User: Which surface of Bacillota D-ribose pyranase does this minibinder cover?

Target: MKKTKLINSEISYEISKIGHTQMLCISDSGFPVPRTTRKIDIALTNKIPTFLQGLDSVLEELCVEKVILAEEIKSRSPELLEKILERFDNIPVEYISHNDFKKLSGDCEAIIRTGEIISFANIILVAGVTF

Binder: SNKKEKRIIRKALRDAASNDPRKLYKVERSLREVLKILSPKNKEVRRIISYTLSLVDLLLVVAKQGGKGLSEKSINRIFRRIRRSLRRIIRILQ

Folding the sequences together gives this model.
């Protein structure tokens, strides 16, 4: 059996393949996943799983060197943003418009759709190296 | 040497000491000033400054909203993280 809290096979598969500077996205339930991008849909129902549950599972195994967030999260969901920033001590954070975020998400290796209903609960994780 | 950069960051640490949102523009200015003079090879310090600016910016946005969206506990916690990051920069620049 898997030794870590990350037990999802599709997420585990994508993380095992990801190279330096490639990207993974974790999204809320309403995020428009581009047709050309792999959607890993883990949403069960409203709020389940939460965005932070999805994020914490990925962070069990993904080395991250930079994160990208929508600017709008600062004013619209500041409490969630604080919790996100706590997880990325000393990791650069880039803010872009939500429209640019949606466009950039098409370059991700996958988008993990959670059940989250908090506004702008979306993150792009830029993979770092372990060596 | 990193004498000027350390002096600027120590000022930012003093400005962040009181948890006073009105001083956050001074902290932001100090961090951006360091970015202008910091050697390109100090990549770790640049990463910490970027992260710290995100914390400062969150507090500035909330202050513009009259404090709406974060509890006083959350605001104090973010100030502690800002100071911790500033102290880390000083240690690295030694």
């Amino acid at each position: 059996m898997k030794k870590t809290k990350l037990i999802n096979s599709e997420i585990s598969y994508e993380i095992s393949k990801i190279g330096h500077t490639q990207m993974l996205c974790i999204s809320d339930s309403g995020f428009p996943v581009p047709r050309t991008t792999r959607k890993i849909d883990i949403a069960l129902t409203n709020k389940i799983p939460t965005f932070l549950q999805g994020l914490d599972s990925v962070l069990e195994e993904l080395c991250v060197e930079k994160v990208i967030l929508a600017e709008e999260i600062k004013s619209r969901s500041p409490e969630l943003l604080e919790k996100i920033l706590e997880r990325f001590d000393n990791i650069p954070v880039e803010y872009i418009s939500h429209n640019d975020f949606k466009k950039l998400s098409g370059d991700c290796e996958a988008i993990i759709r959670t059940g989250e209903i908090i506004s702008f609960a979306n993150i792009i994780l830029v993979a770092g190296v372990t060596f | 040497s990193n004498k000027k950069e350390k002096r600027i960051i120590r000022k930012a640490l003093r400005d962040a000491a009181s948890n006073d949102p009105r001083k956050l523009y001074k902290v932001e200015r100090s961090l951006r000033e360091v970015l202008k003079i910091l050697s390109p090879k100090n990549k770790e310090v640049r990463r910490i400054i970027s992260y710290t600016l995100s914390l400062v910016d969150l507090l500035l946005v909330v202050a513009k909203q009259g404090g709406k969206g974060l509890s006083e506990k959350s605001i104090n916690r973010i100030f502690r993280r800002i100071r911790r990051s500033l102290r880390r920069i000083i240690r690295i620049l030694q």

Reply: Its third and fourth helices cover a helical stretch of the target from K74 to E86, the following loop through P92, and a strand carrying Y95. These structures and all binding changes are computed, not measured.

User: Binder R47 touches target P92, and S74 hydrogen-bonds to target E82. Does R47L+S74N weaken binding?

Reply: No, predicted binding is about unchanged, so the starting design remains the parent. L47 spans target N90, I91 and P92, while N74 only grazes target E79. Gains and losses may cancel.

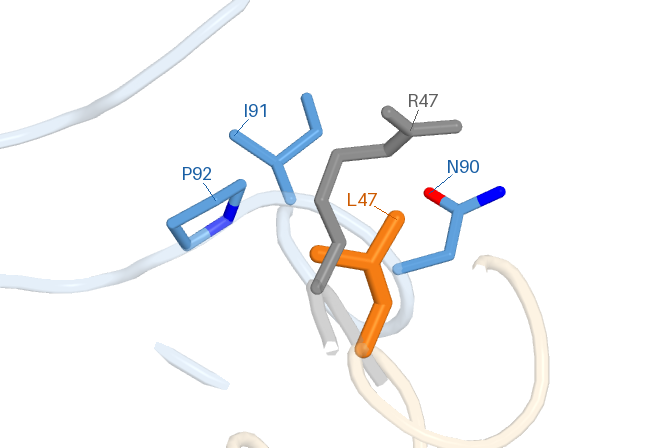
R47L beside target N90, I91 and P92, with the old side chain gray, the new orange and target residues blue. The close-ups each come from a single predicted structure, whose polar contacts are dashed; the text goes by what most predictions agree on, which may be fewer bonds.

User: Binder loop residue G69 skims target P78 and E79; R77 salt-bridges target E82 and E86. Is G69M+R77Q enhancing, neutral or detrimental?

Reply: Strongly detrimental in the prediction. M69 reaches target S75 and P78, but neutral Q77 loses both bridges, which probably costs more.

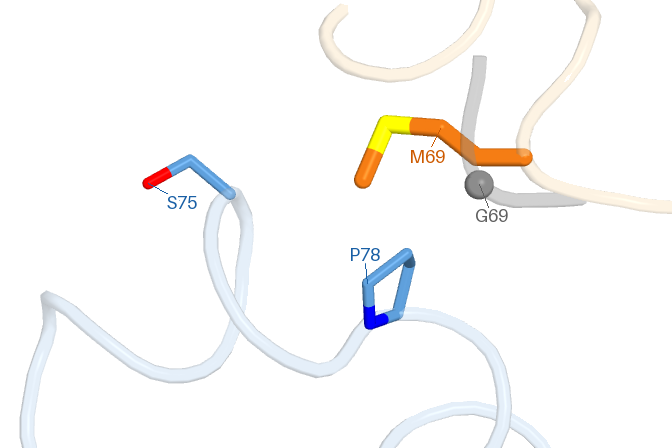
G69M beside target S75 and P78.

User: Binder S54 touches target Y95; R88 bonds with target D89 and N90. Would S54Y+R88I be stronger or weaker?

Reply: Much weaker, as modelled. No reliable pose emerges, so crowding by tyrosine and a lost salt bridge are only guesses.

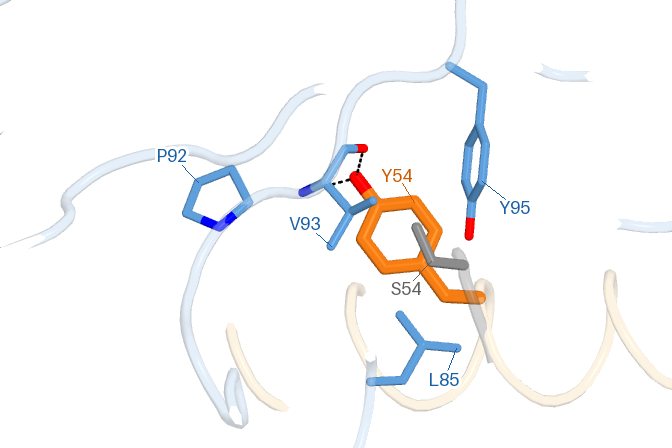
S54Y among target L85, P92, V93 and Y95.

User: How does S74K, replacing the serine bonded to target E82, compare with the parent?

Reply: It is predicted to bind more weakly. K74 pairs with target E79 but nears target K83, so repulsion may offset the new bridge.

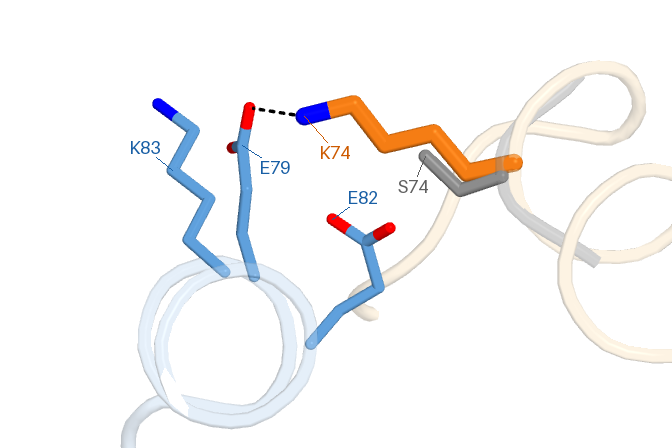
S74K near target E79, E82 and K83.

User: Binder S54 meets target Y95, and I78 rests against target E82. Is S54A+I78T deleterious?

Reply: No, it is computed to be neutral, and the parent stays. A54 contacts target V93 while the smaller T78 nearly loses target E82, possibly an even trade.

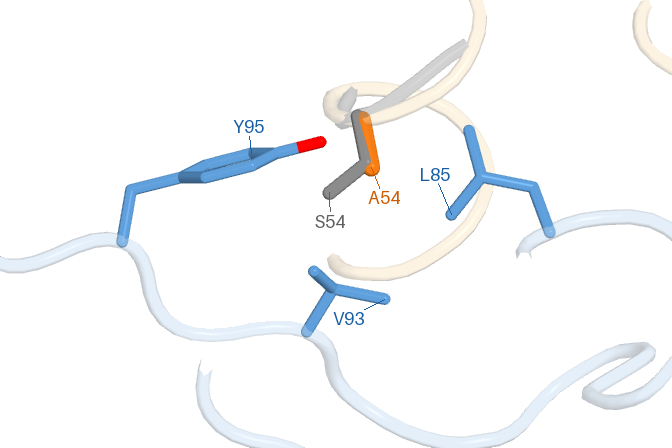
S54A beside target L85, V93 and Y95.

User: Binder S30, on helix 2, has no stable target contact. Does S30D weaken binding?

Reply: No, predicted binding is essentially unchanged. D30 also stays off the interface, which probably explains it.

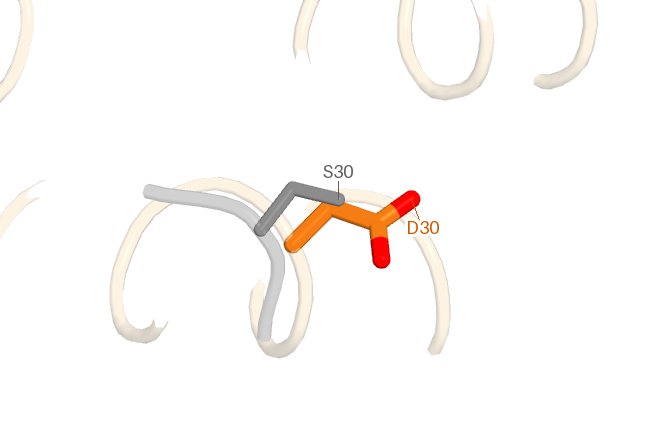
S30D, with no target residue close enough to draw.

User: Binder D57 salt-bridges target K74; R81 hydrogen-bonds to the backbone of target E86. How would you classify D57E+R81P?

Reply: Strongly detrimental, by prediction. E57 keeps its bridge, but P81 loses contact, and proline probably distorts helix 4.

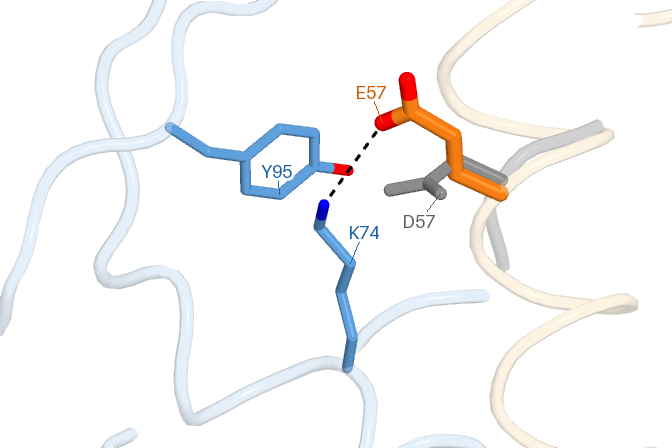
D57E near target K74 and Y95.

User: Binder V61 lies against target K74 and S75. Would V61D be stronger or weaker?

Reply: Much weaker, as modelled. D61 pairs with target K74 but approaches target E71, and contacts shift as far away as the target's loop. This spot apparently suits a nonpolar side chain better.

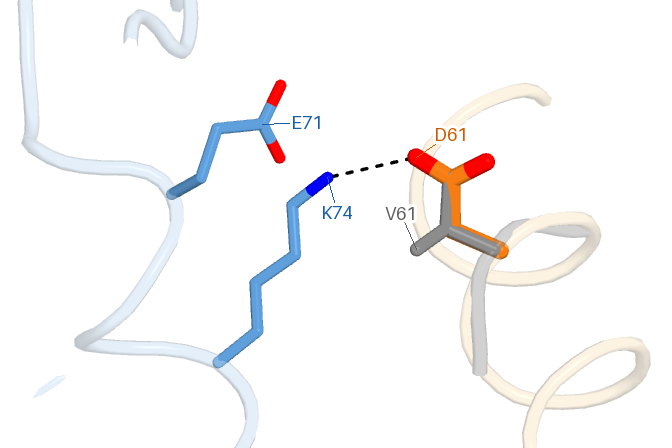
V61D near target E71 and K74, with the old binder laid onto the new pose.

User: Next to V61, binder V62 touches target P78. How does V61I+V62L compare with the parent?

Reply: It is expected to bind far more weakly. Its placement is uncertain; perhaps the larger side chains do not fit.

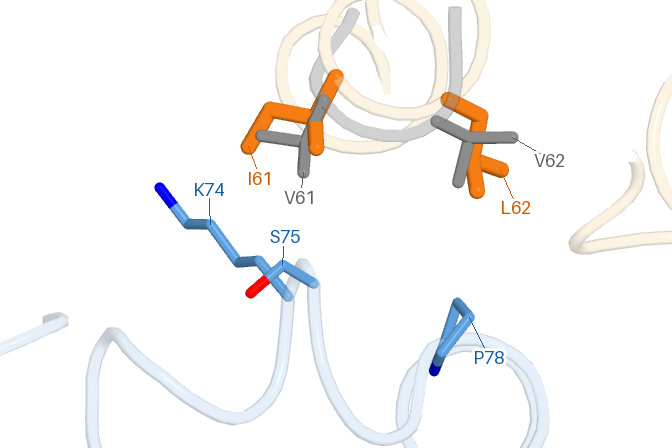
V61I+V62L beside target K74, S75 and P78.

User: Binder R47 and loop residue L70 touch target P92 and P78, respectively. Is R47I+L70F deleterious?

Reply: Yes, severely, in the prediction. I47 contacts what L47 did, and F70 spreads across target P78, E79 and E82. Binder S74 loses its hydrogen bond, but neutral mutants lose that too, so the contacts leave the drop unexplained.

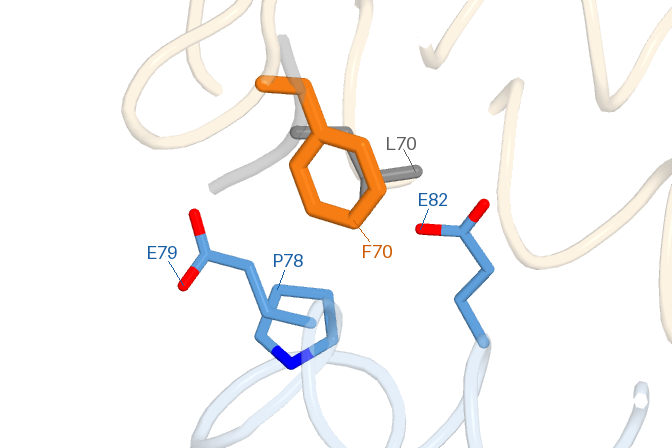
L70F beside target P78, E79 and E82.

User: Binder L35, on helix 2, is off the interface, while R47 touches target P92. Does L35A+R47E weaken binding?

Reply: No, predicted binding is stronger, and this mutant becomes the parent. E47 still touches target P92 and A35 makes no stable contact, so neither the cause nor the responsible mutation is clear.

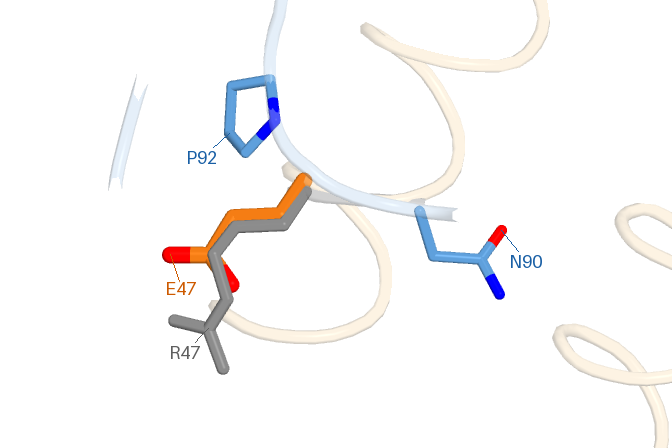
R47E beside target N90 and P92.

User: Binder I48 contacts target N90, and I78 contacts target E82. How would you classify I48V+I78Y?

Reply: Strongly detrimental, as computed. There is no dependable pose to inspect, though tyrosine may be too bulky against the target helix.

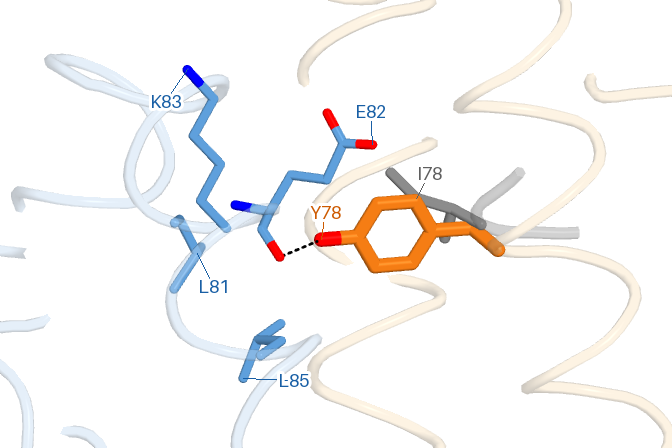
I78Y near target L81, E82, K83 and L85.

User: Binder D57 pairs with target K74; R81 now touches target E86 and salt-bridges D89. Would D57L+R81K be stronger or weaker?

Reply: Weaker, by prediction. L57 only brushes target K74, and K81 bridges to target E86 instead. Losing the original charge pairs may be the cost.

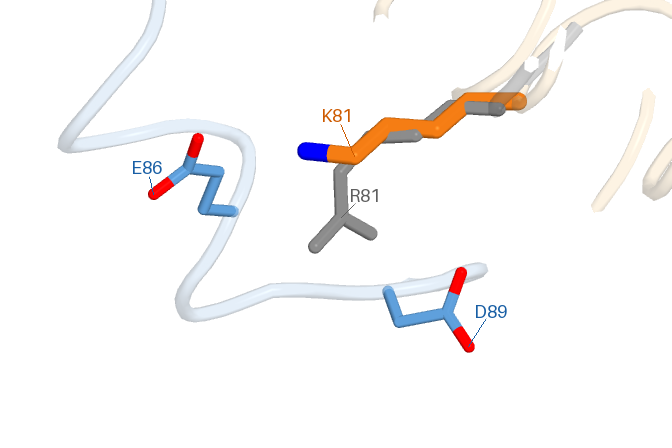
R81K near target E86 and D89.

User: Binder loop residue K68 grazes target P78, and S74 bonds to target E82. How does K68I+S74Y compare with the parent?

Reply: It is predicted to bind far more weakly. It finds no convincing placement; bulk at binder position 74 is one possible cause.

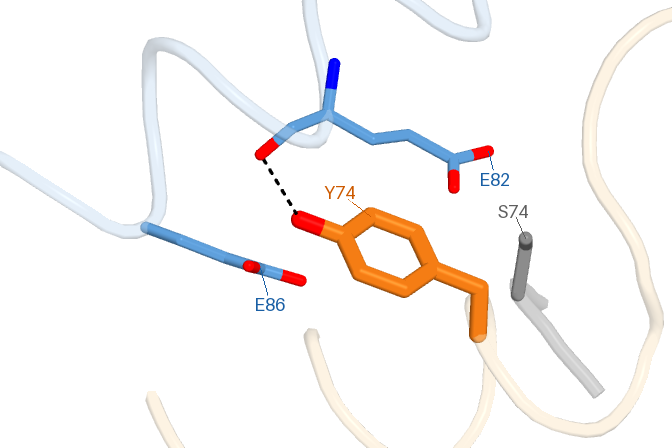
S74Y near target E82 and E86.

User: Binder L53 has no lasting target contact, while S54 now meets target L85, V93 and Y95. Is L53N+S54A deleterious?

Reply: No, it is predicted to be advantageous and becomes the parent. N53 stays off the interface, and A54 sits against target L85 and V93. Alanine plausibly suits both the helix and this nonpolar patch, but S54A+I78T was neutral, so the credit is uncertain.

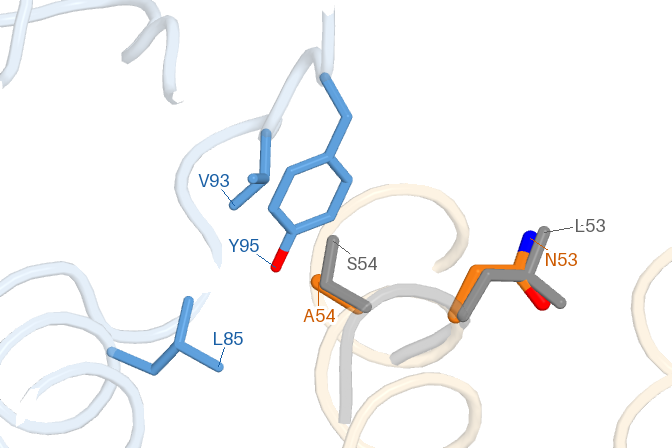
L53N+S54A near target L85, V93 and Y95.

User: Binder L55, on helix 3, leans on target L85. Does L55N weaken binding?

Reply: No, modelled binding is stronger, making this the parent. N55 hardly reaches target L85, but the backbone of binder A54 gains a hydrogen bond to target Y95, and binder L58 reaches target K74. The helix may settle more favorably, despite some lost bonds on helix 4.

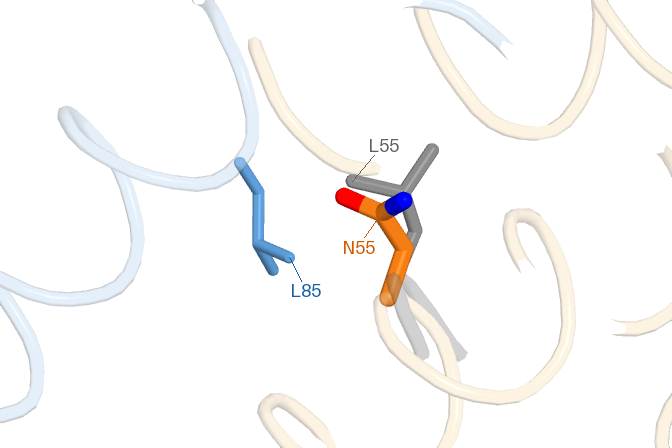
L55N beside target L85.

User: Binder R77 and R84 salt-bridge target E82 and D89, respectively. How would you classify R77Q+R84Y?

Reply: Detrimental, as predicted. Q77 only skims target E82, and Y84 grazes target D89 and N90. These acids probably need positive partners.

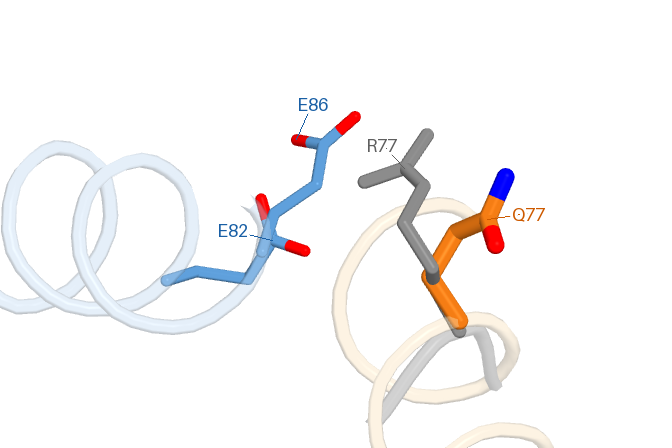
R77Q near target E82 and E86.

User: Binder R81 now salt-bridges target E82 and touches E86. Would R81E be stronger or weaker?

Reply: Much weaker, by prediction. No trustworthy pose results, plausibly because glutamate repels those target acids.

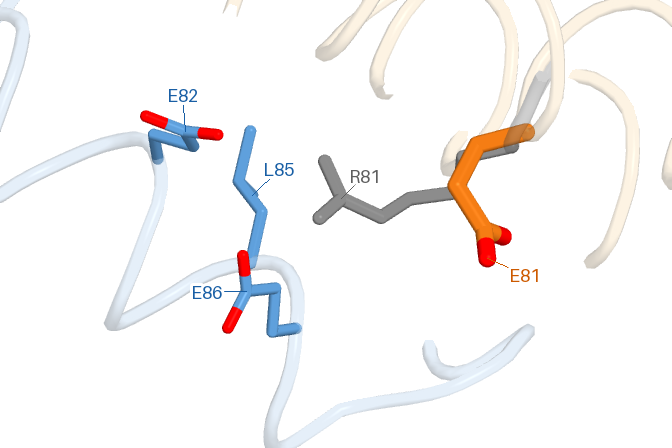
R81E near target E82, L85 and E86.

User: Which design comes out best?

Reply: The one carrying L35A+R47E+L53N+S54A+L55N. It is predicted to bind far better than the start, with a confidently modelled interface.

Its sequence: SNKKEKRIIRKALRDAASNDPRKLYKVERSLREVAKILSPKNKEVREIISYTNANVDLLLVVAKQGGKGLSEKSINRIFRRIRRSLRRIIRILQ

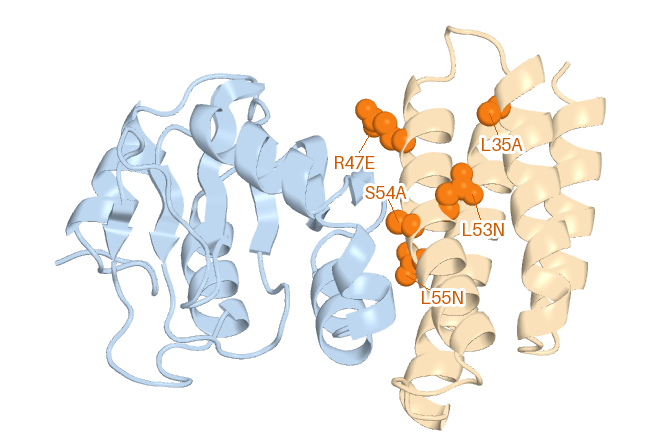
The final complex, with the target pale blue, the binder pale orange and the mutated side chains as orange spheres.

User: What does this target want from a binder?

Reply: The predictions favor a close-fitting helix flanked by positive charge. On binder helix 3, Y51 covers target L85 and the following loop, and L58 lies among target K74, P78, L81 and E82, though neither binder residue is tested by mutation. Compact nonpolar side chains appear to suit position 54, where alanine faces target V93 and Y95, and positions 61 and 62, where valines face target K74, S75 and P78. Position 55 does better with asparagine than leucine, so more hydrophobic contact does not always help.

On helix 4, the predictions favor arginines at 77, 81, 84 and 88, facing target E82, E86 and D89, with the most direct evidence at 81. They also favor a small polar residue at binder position 74. They argue against acids at 61 or 81, lysine at 74 and, judging only from paired mutations, proline within helix 4 or bulky aromatics at 54, 70, 74 and 78.